The target is a phosphate ABC transporter substrate-binding protein from Betaproteobacteria. The binder, a 116-residue nanobody, faces a site formed by a helical surface and neighbouring loops.

Target sequence: MHAYLKSALTLALCVPLLAAQAVDDSLAVIAHPGVPKVDATTLQRLYTGRAIEVAGSPVNVVNLTSGNPVRERFLTQVLKTDNERYIAYWTVRRHVGKGVPPRELRSTAEVIEFVQSTPGAVGYVGSADIKPGMNVVFKP

Starting nanobody: EVQLVESGGGLVQPGRSLTLSCAASGFTFSDYIMGWYRQAPGKQRELVAAIDDDSPYNADSVKGRFTISRDNAKNSIYLQMNSLRPEDTALYYCAAFGERDLGGYWGQGTQVTVSS

Predicted starting complex, target first:
């Protein structure tokens, strides 16, 4: 037994901070060139159908499909909700004629392609998906 | 403080009727879309009926049997459930969706059990 002791170190459970911060699981919201930067309140309004424009210009927001981990992070971190409640919100609004939910895409690659090819398009991706030249309009 | 309190659930025989009530407080009731959801054990929560202003909606599975109504003077919604079937057995939730409450407000639910 020597003190190899790590105890200090393993215990370094006191250093979980480093481990916890080793992987950045943050999000980015990307948009077609020319769409201006937005804040969380604007994104909340856009993704709940309570706004359809940014700076007077129409935008077209998209979601990833249910079950996608990036969608789960976006709903939690930006919209402050979860998938069940978000679906319930849109189910009611759609059926009483107050709009339709954002279009769903199957992968972040599809989001990137849609955003780059479609004027006014807005979508979210994981930070690891960001490449130089993308129009990043929001980071949490 | 927001509250949604459901009542009127119970055990009934197939073919019978129940009326569920939901009393709301703590928000401007007339500004909210109101709805009834249900969840059976092991299943996803599903919309049963909703009402916005004068526009009621009923899910296909209950169309013709269930009727949602709204009384803004009493801050309440109702669900008249006729011709009940065993598959209507579920916990029934009142929900309210406004412009500022992204997750909506939800009651604790009232149990409806349809069994012979």
């Amino acid at each position: 037994m020597h003190a190899y002791l790590k105890s200090a170190l393993t215990l370094a459970l006191c250093v979980p901070l480093l481990a916890a911060q080793a992987v950045d699981d943050s999000l980015a919201v990307i948009a077609h060139p020319g769409v201006p930067k937005v804040d969380a309140t604007t994104l909340q309004r856009l993704y709940t159908g309570r706004a359809i424009e940014v700076a007077g210009s129409p935008v077209n927001v998209v979601n990833l499909t249910s079950g996608n981990p990036v969608r789960e992070r976006f709903l939690t971190q930006v919209l402050k909700t979860d998938n069940e409640r978000y679906i319930a919100y849109w189910t009611v609004r759609r059926h009483v004629g107050k709009g339709v939910p954002p279009r769903e895409l199957r992968s972040t690659a599809e989001v990137i392609e849609f955003v780059q090819s479609t004027p006014g398009a807005v979508g979210y991706v994981g930070s690891a998906d960001i490449k130089p030249g993308m129009n990043v309009v929001f980071k949490p | 403080e927001v509250q949604l309190v459901e009542s009127g659930g119970g055990l009934v025989q197939p073919g019978r009727s129940l009326t569920l009530s939901c009393a709301a407080s703590g928000f401007t009731f007339s500004d909210y879309i109101m709805g009834w959801y249900r969840q059976a054990p092991g299943k996803q929560r599903e919309l049963v009926a909703a009402i916005d202003d004068d526009s009621p909606y009923n899910a296909d599975s209950v169309k013709g049997r269930f009727t949602i109504s709204r009384d803004n003077a009493k801050n309440s919604i109702y669900l008249q459930m006729n011709s009940l079937r065993p598959e209507d057995t579920a916990l029934y939730y009142c929900a309210a969706f406004g412009e500022r409450d992204l997750g909506g407000y939800w009651g604790q639910g009232t149990q409806v059990t349809v069994s012979s």

All structures and binding outcomes here are predictions from a modelled interface, with nothing measured. Numbering is sequential along each chain and follows no antibody scheme. Substitutions are made in the nanobody, always on the best design so far, and carry forward only where stated.

## Design 1: Y57F/R100H

Y57 in CDR2 hydrogen-bonds to and packs against target H95, while R100 in CDR3 grazes target R50. Predicted binding under Y57F/R100H is preserved. F57 still rests on target H95, suggesting that the hydrogen bond is dispensable.

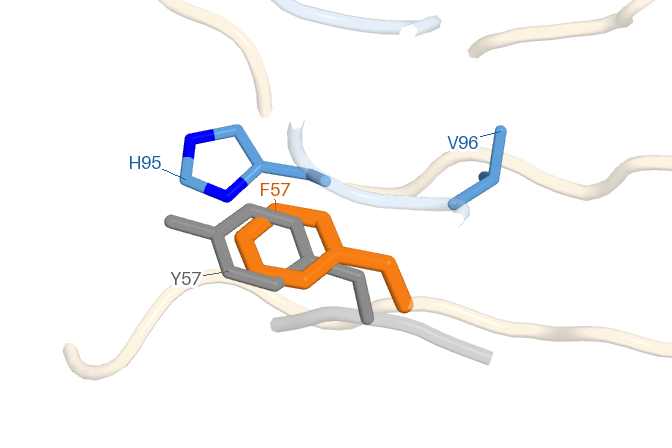
Y57F beside target H95 and V96, with the old side chain gray, the new one orange and target residues blue. Each close-up shows one of several predicted models, with close polar atoms joined by dashes; only those that persist from model to model count as bonds in the text.

## Design 2: D52H/F97I

D52 in CDR2 touches target V96 and forms a salt bridge with K98; F97 in CDR3 covers target A88, Y89 and V92. Modelled binding resembles that of the starting design. The pose shifts, leaving H52 against target K98 and I97 against target Y89. New contacts between binder L102 and target T81 may offset the losses.

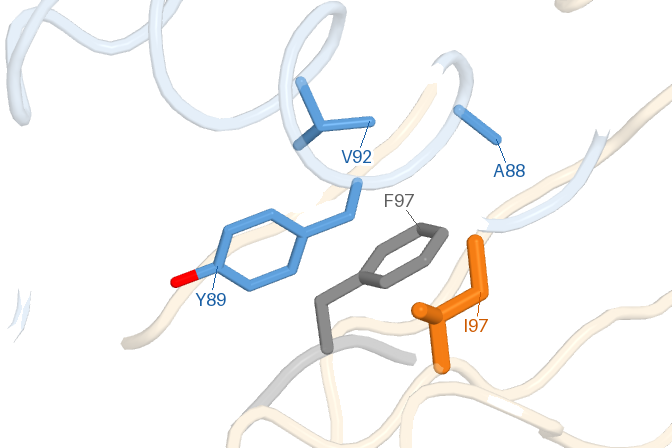
F97I with target A88, Y89 and V92.

## Design 3: N58Y/R100E

N58 in CDR2 has no stable target contact, and R100 only brushes target R50. In the computed complex, the variant binds about as favorably as the starting design. Neither new residue engages the target steadily, which probably explains the tolerance.

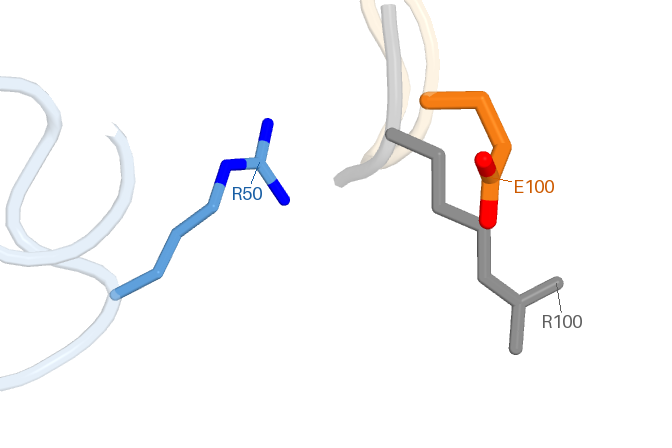
R100E near target R50.

## Design 4: E99D/R100D

E99 in CDR3 meets target R50 through packing and a backbone hydrogen bond, while R100 skims the same arginine. The likely effect is that binding gets neither stronger nor weaker. D99 keeps the packing without the hydrogen bond, and the new charge at D100 finds no steady partner.

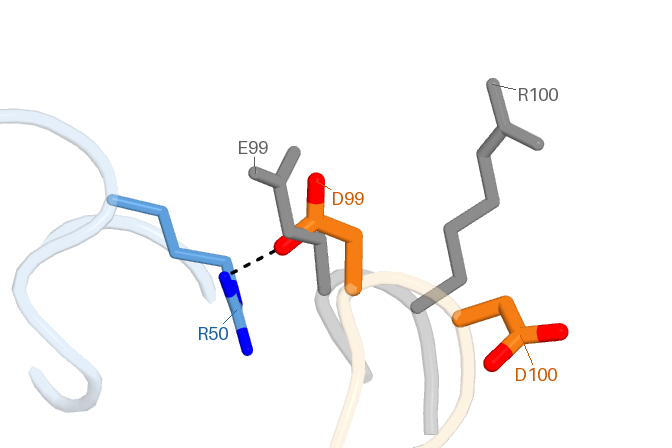
E99D and R100D with target R50.

## Design 5: A50I/L102F

A50 in CDR2 sits against target V92, and L102 in CDR3 against target Q44, T48 and L79. Carrying A50I/L102F, the binder is predicted to interact far more weakly than the starting design. No reliable pose emerges; either larger side chain may crowd the interface.

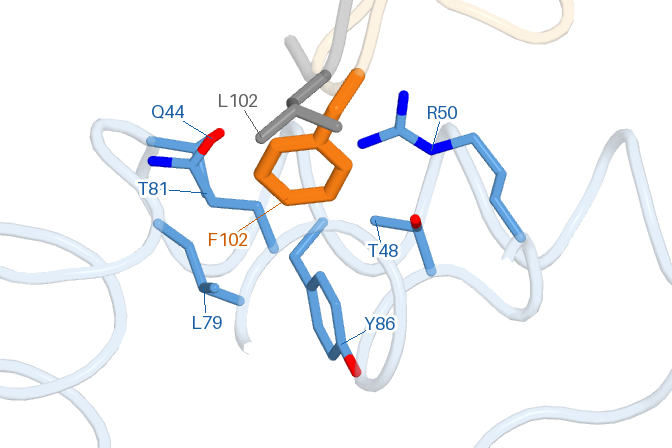
L102F among target Q44, T48, R50, L79, T81 and Y86.

## Design 6: A50V/S55E

A50 contacts target V92, and S55, also in CDR2, lightly touches target V96. Predicted binding under A50V/S55E is impaired. The pose is too uncertain to assign contacts. Both designs that enlarge A50 lose ground, hinting at limited room, though neither isolates that change.

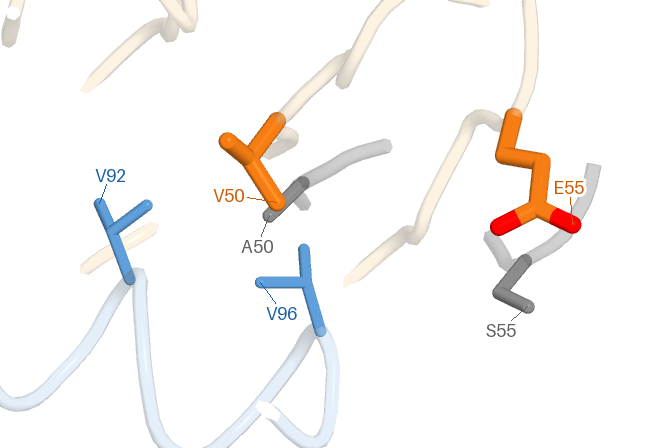
A50V and S55E with target V92 and V96.

## Design 7: D52W/R100E

D52 lies against target V96 and pairs with K98, while R100 grazes target R50. Modelled binding far surpasses that of the starting design, and both substitutions carry forward.

In a shifted pose, W52 spreads across target V92, R93, V96 and K98, and E100 forms a salt bridge with target R50. Binder I33, S55 and P56 gain contacts with target Y89, V96 and H95, respectively, while framework Y37 loses its hydrogen bond. The broad indole plausibly suits the valines and the aliphatic stems of the basic residues. R100E makes no bridge in design 3, so its contribution may depend on this pose.

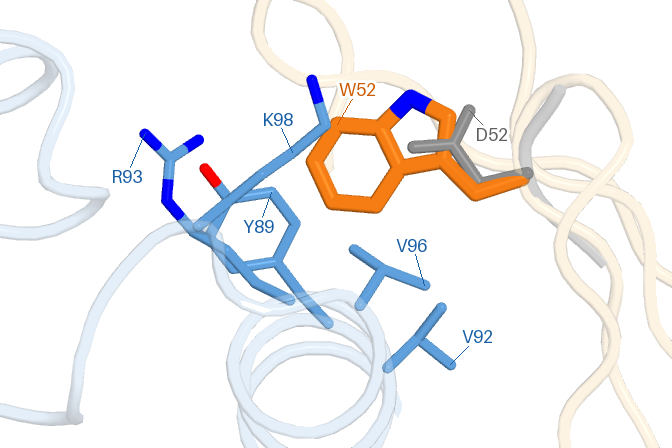
D52W with target Y89, V92, R93, V96 and K98, the old binder overlaid on the new pose.

## Design 8: N58Y/G103K

N58 lacks a steady contact, while the backbone of G103 in CDR3 hydrogen-bonds to target K80 and R85. In the computed complex, the variant binds more favorably than the best design so far, and both substitutions are kept. Y58 remains unengaged, and K103 retains only the backbone bond to target R85. These contacts do not explain the gain.

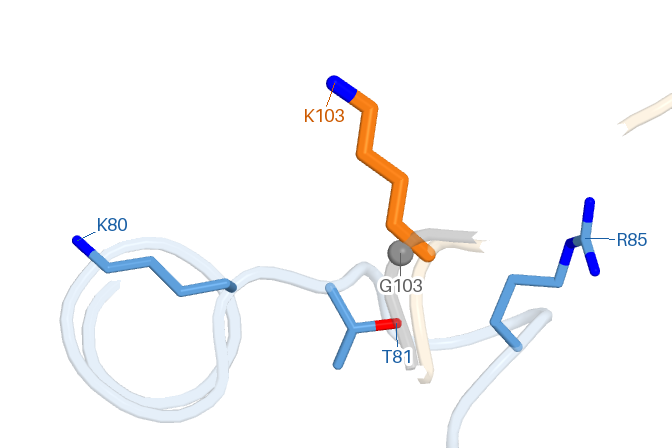
G103K with target K80, T81 and R85.

## Design 9: I33T/Y105V

I33 in CDR1 rests on target Y89 and V92; Y105 in CDR3 brushes target R85. Binding is expected to get much weaker. The pose moves, T33 reaches only target V92, and V105 has no stable contact. Binder W52 also loses target V92. A smaller, more polar residue at 33 may loosen this hydrophobic cluster, although Y105V could contribute.

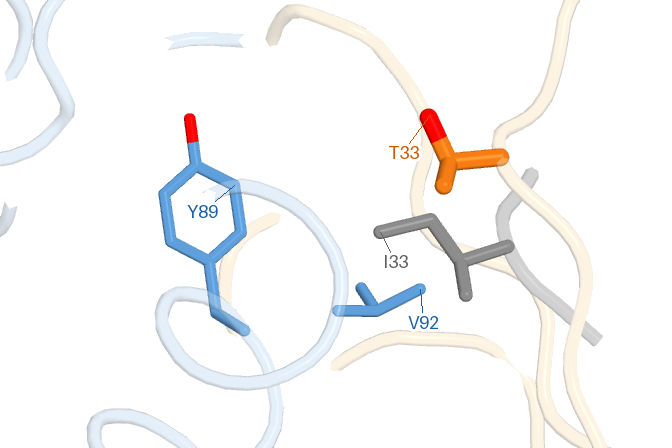
I33T with target Y89 and V92.

## Design 10: A95Q/E99F

A95 in CDR3 makes no lasting contact. E99 now packs against target R50 and Y89 and forms a salt bridge with R93. Carrying A95Q/E99F, the binder forms a much weaker predicted interaction than the best design so far. F99 keeps the packing and the backbone bond to target R50 but cannot form the bridge, a plausible cause. Q95 only grazes target R85, though its bulk may also matter.

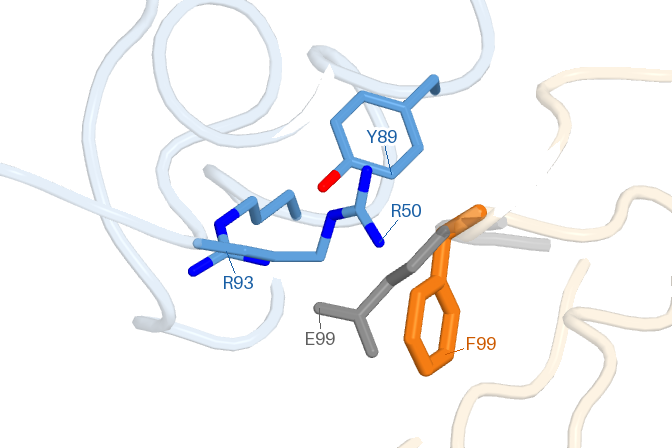
E99F with target R50, Y89 and R93.

## Design 11: I33N/L102N

I33 contacts target Y89 and V92. L102 nestles among target T48, T81 and Y89, its backbone hydrogen-bonded to T81. Predicted binding under I33N/L102N is severely impaired. N33 disengages, and N102 instead hydrogen-bonds to target Q44 and R50. These polar contacts apparently cannot replace the nonpolar packing around target Y89.

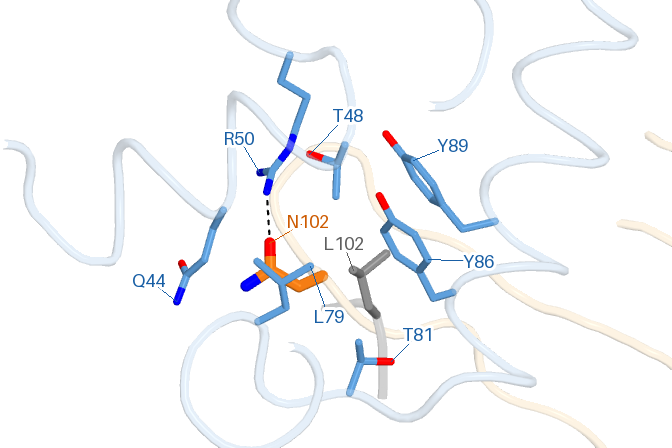
L102N among target Q44, T48, R50, T81 and Y89.

## Design 12: E99D/L102I

E99 touches target R50, Y89 and R93, and L102 touches target T48, T81 and Y89. Modelled binding trails far behind that of the best design so far. D99 forms salt bridges with target R93 and K98 but loses its packing; I102 keeps its packing but loses the backbone bond. Side-chain length and branching therefore seem to matter. E99D is tolerated in design 4, so the cost may come from L102I or from the newer pose's need for glutamate.

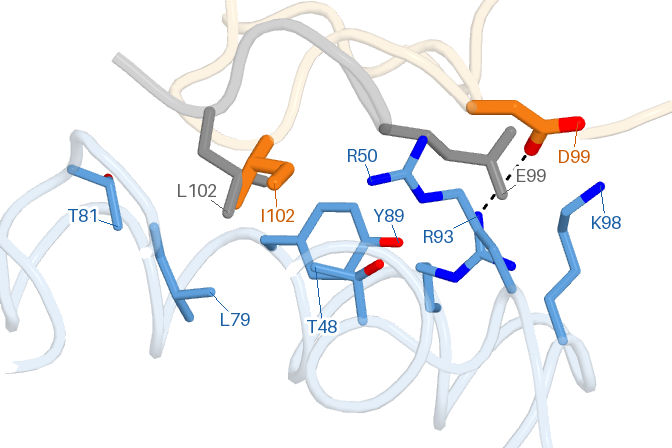
L102I and E99D with target T48, R50, T81, Y89, R93 and K98.

## Design 13: I33Y/Y105F

I33 lies on target Y89 and V92, and Y105 skims target R85. In the computed complex, the variant binds far less favorably than the best design so far. There is no dependable pose to inspect. Tyrosine may be too large at 33, but the lost hydroxyl at 105 cannot be ruled out.

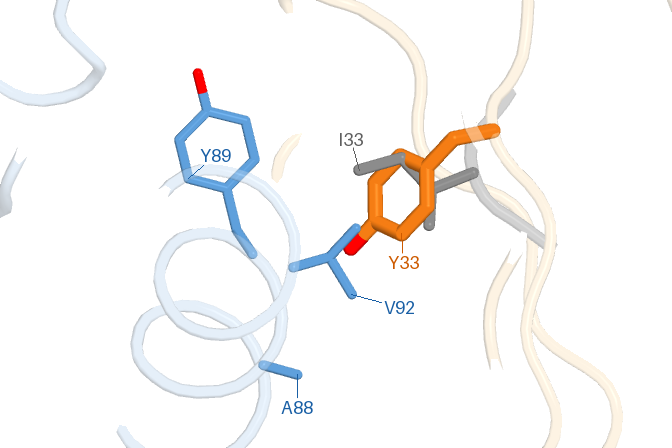
I33Y with target A88, Y89 and V92.

## Design 14: E100D/Y105R

E100 pairs with target R50, while Y105 makes glancing contact with target R85. The predicted effect is much weaker binding. D100 loses the salt bridge, and R105 finds no steady partner. Aspartate may be too short for the bridge, and arginine may be unwelcome near the positive target R85.

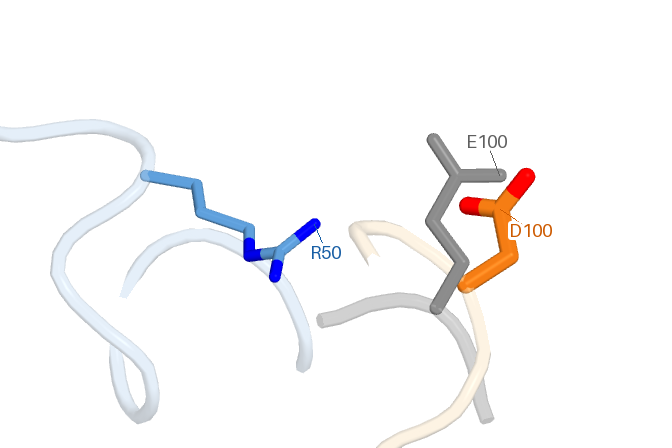
E100D beside target R50.

## Design 15: K103Q/Y105Q

The K103 backbone hydrogen-bonds to target R85, which Y105 lightly touches. Carrying K103Q/Y105Q, the binder is predicted to interact far more weakly than the best design so far. Q103 keeps that bond, adds another to the target K80 backbone and packs against T81 and R85, while Q105 disengages. The contacts do not account for the drop, though every design replacing Y105 fares poorly.

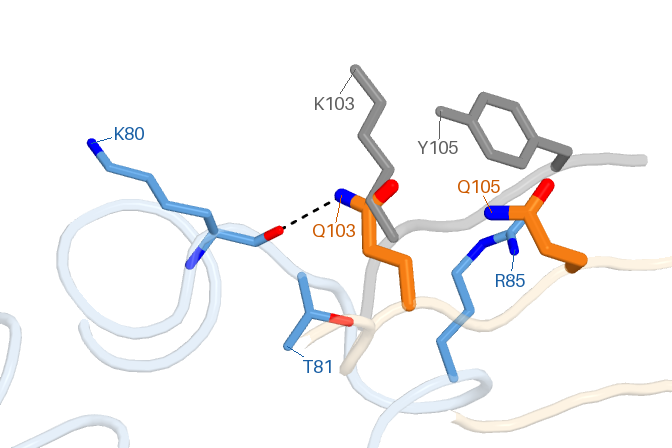
K103Q and Y105Q with target K80, T81 and R85.

## Design 16: W52D/G104S

W52 covers target V92, R93, V96 and K98; G104 in CDR3 grazes target R85. Predicted binding under W52D/G104S is greatly impaired. The pose shifts, and D52 regains its salt bridge with target K98 but packs only against V96. S104 still just brushes target R85, so the lost indole is the likelier cause.

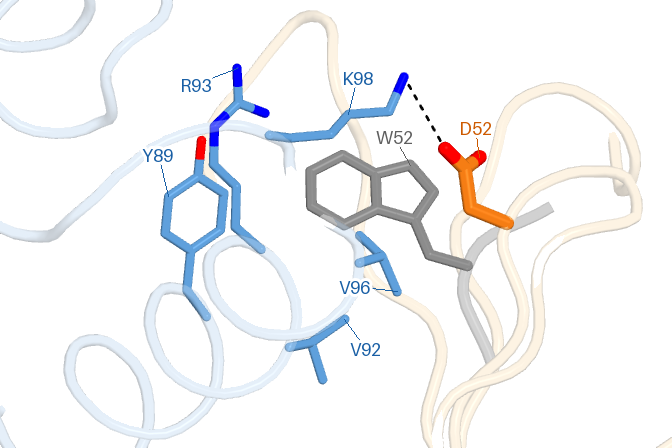
W52D with target Y89, V92, R93, V96 and K98.

## The resulting nanobody

The best overall is design 8, which carries D52W/N58Y/R100E/G103K and is predicted to bind far better than the starting nanobody, with a confidently modelled interface.

Final sequence: EVQLVESGGGLVQPGRSLTLSCAASGFTFSDYIMGWYRQAPGKQRELVAAIWDDSPYYADSVKGRFTISRDNAKNSIYLQMNSLRPEDTALYYCAAFGEEDLKGYWGQGTQVTVSS

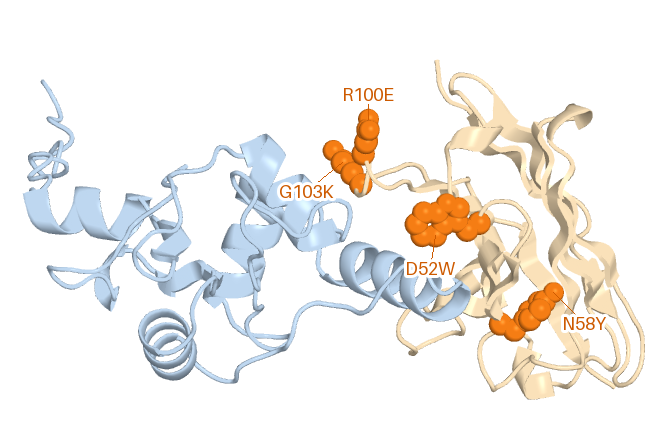
The final complex, with the target pale blue, the binder pale orange and side chains that differ from the start as orange spheres.

## What this target wants

The predictions favor hydrophobic cover for the target helix: a broad aromatic at binder position 52 over target V92 and V96, with binder I33 and L102 against target Y89. They also favor glutamates at binder 99 and 100, which reach target R93 and R50, respectively. Binder Y57 and F97 add packing, and framework R45 pairs with target E84. Binder Y58 and K103 are favored together, for unclear reasons.

Because substitutions come in pairs, individual roles remain inferences. With that caveat, the predictions argue against enlarging binder A50, placing polar or aromatic residues at 33 or 102, shortening the glutamates in the final pose, or replacing W52 or Y105.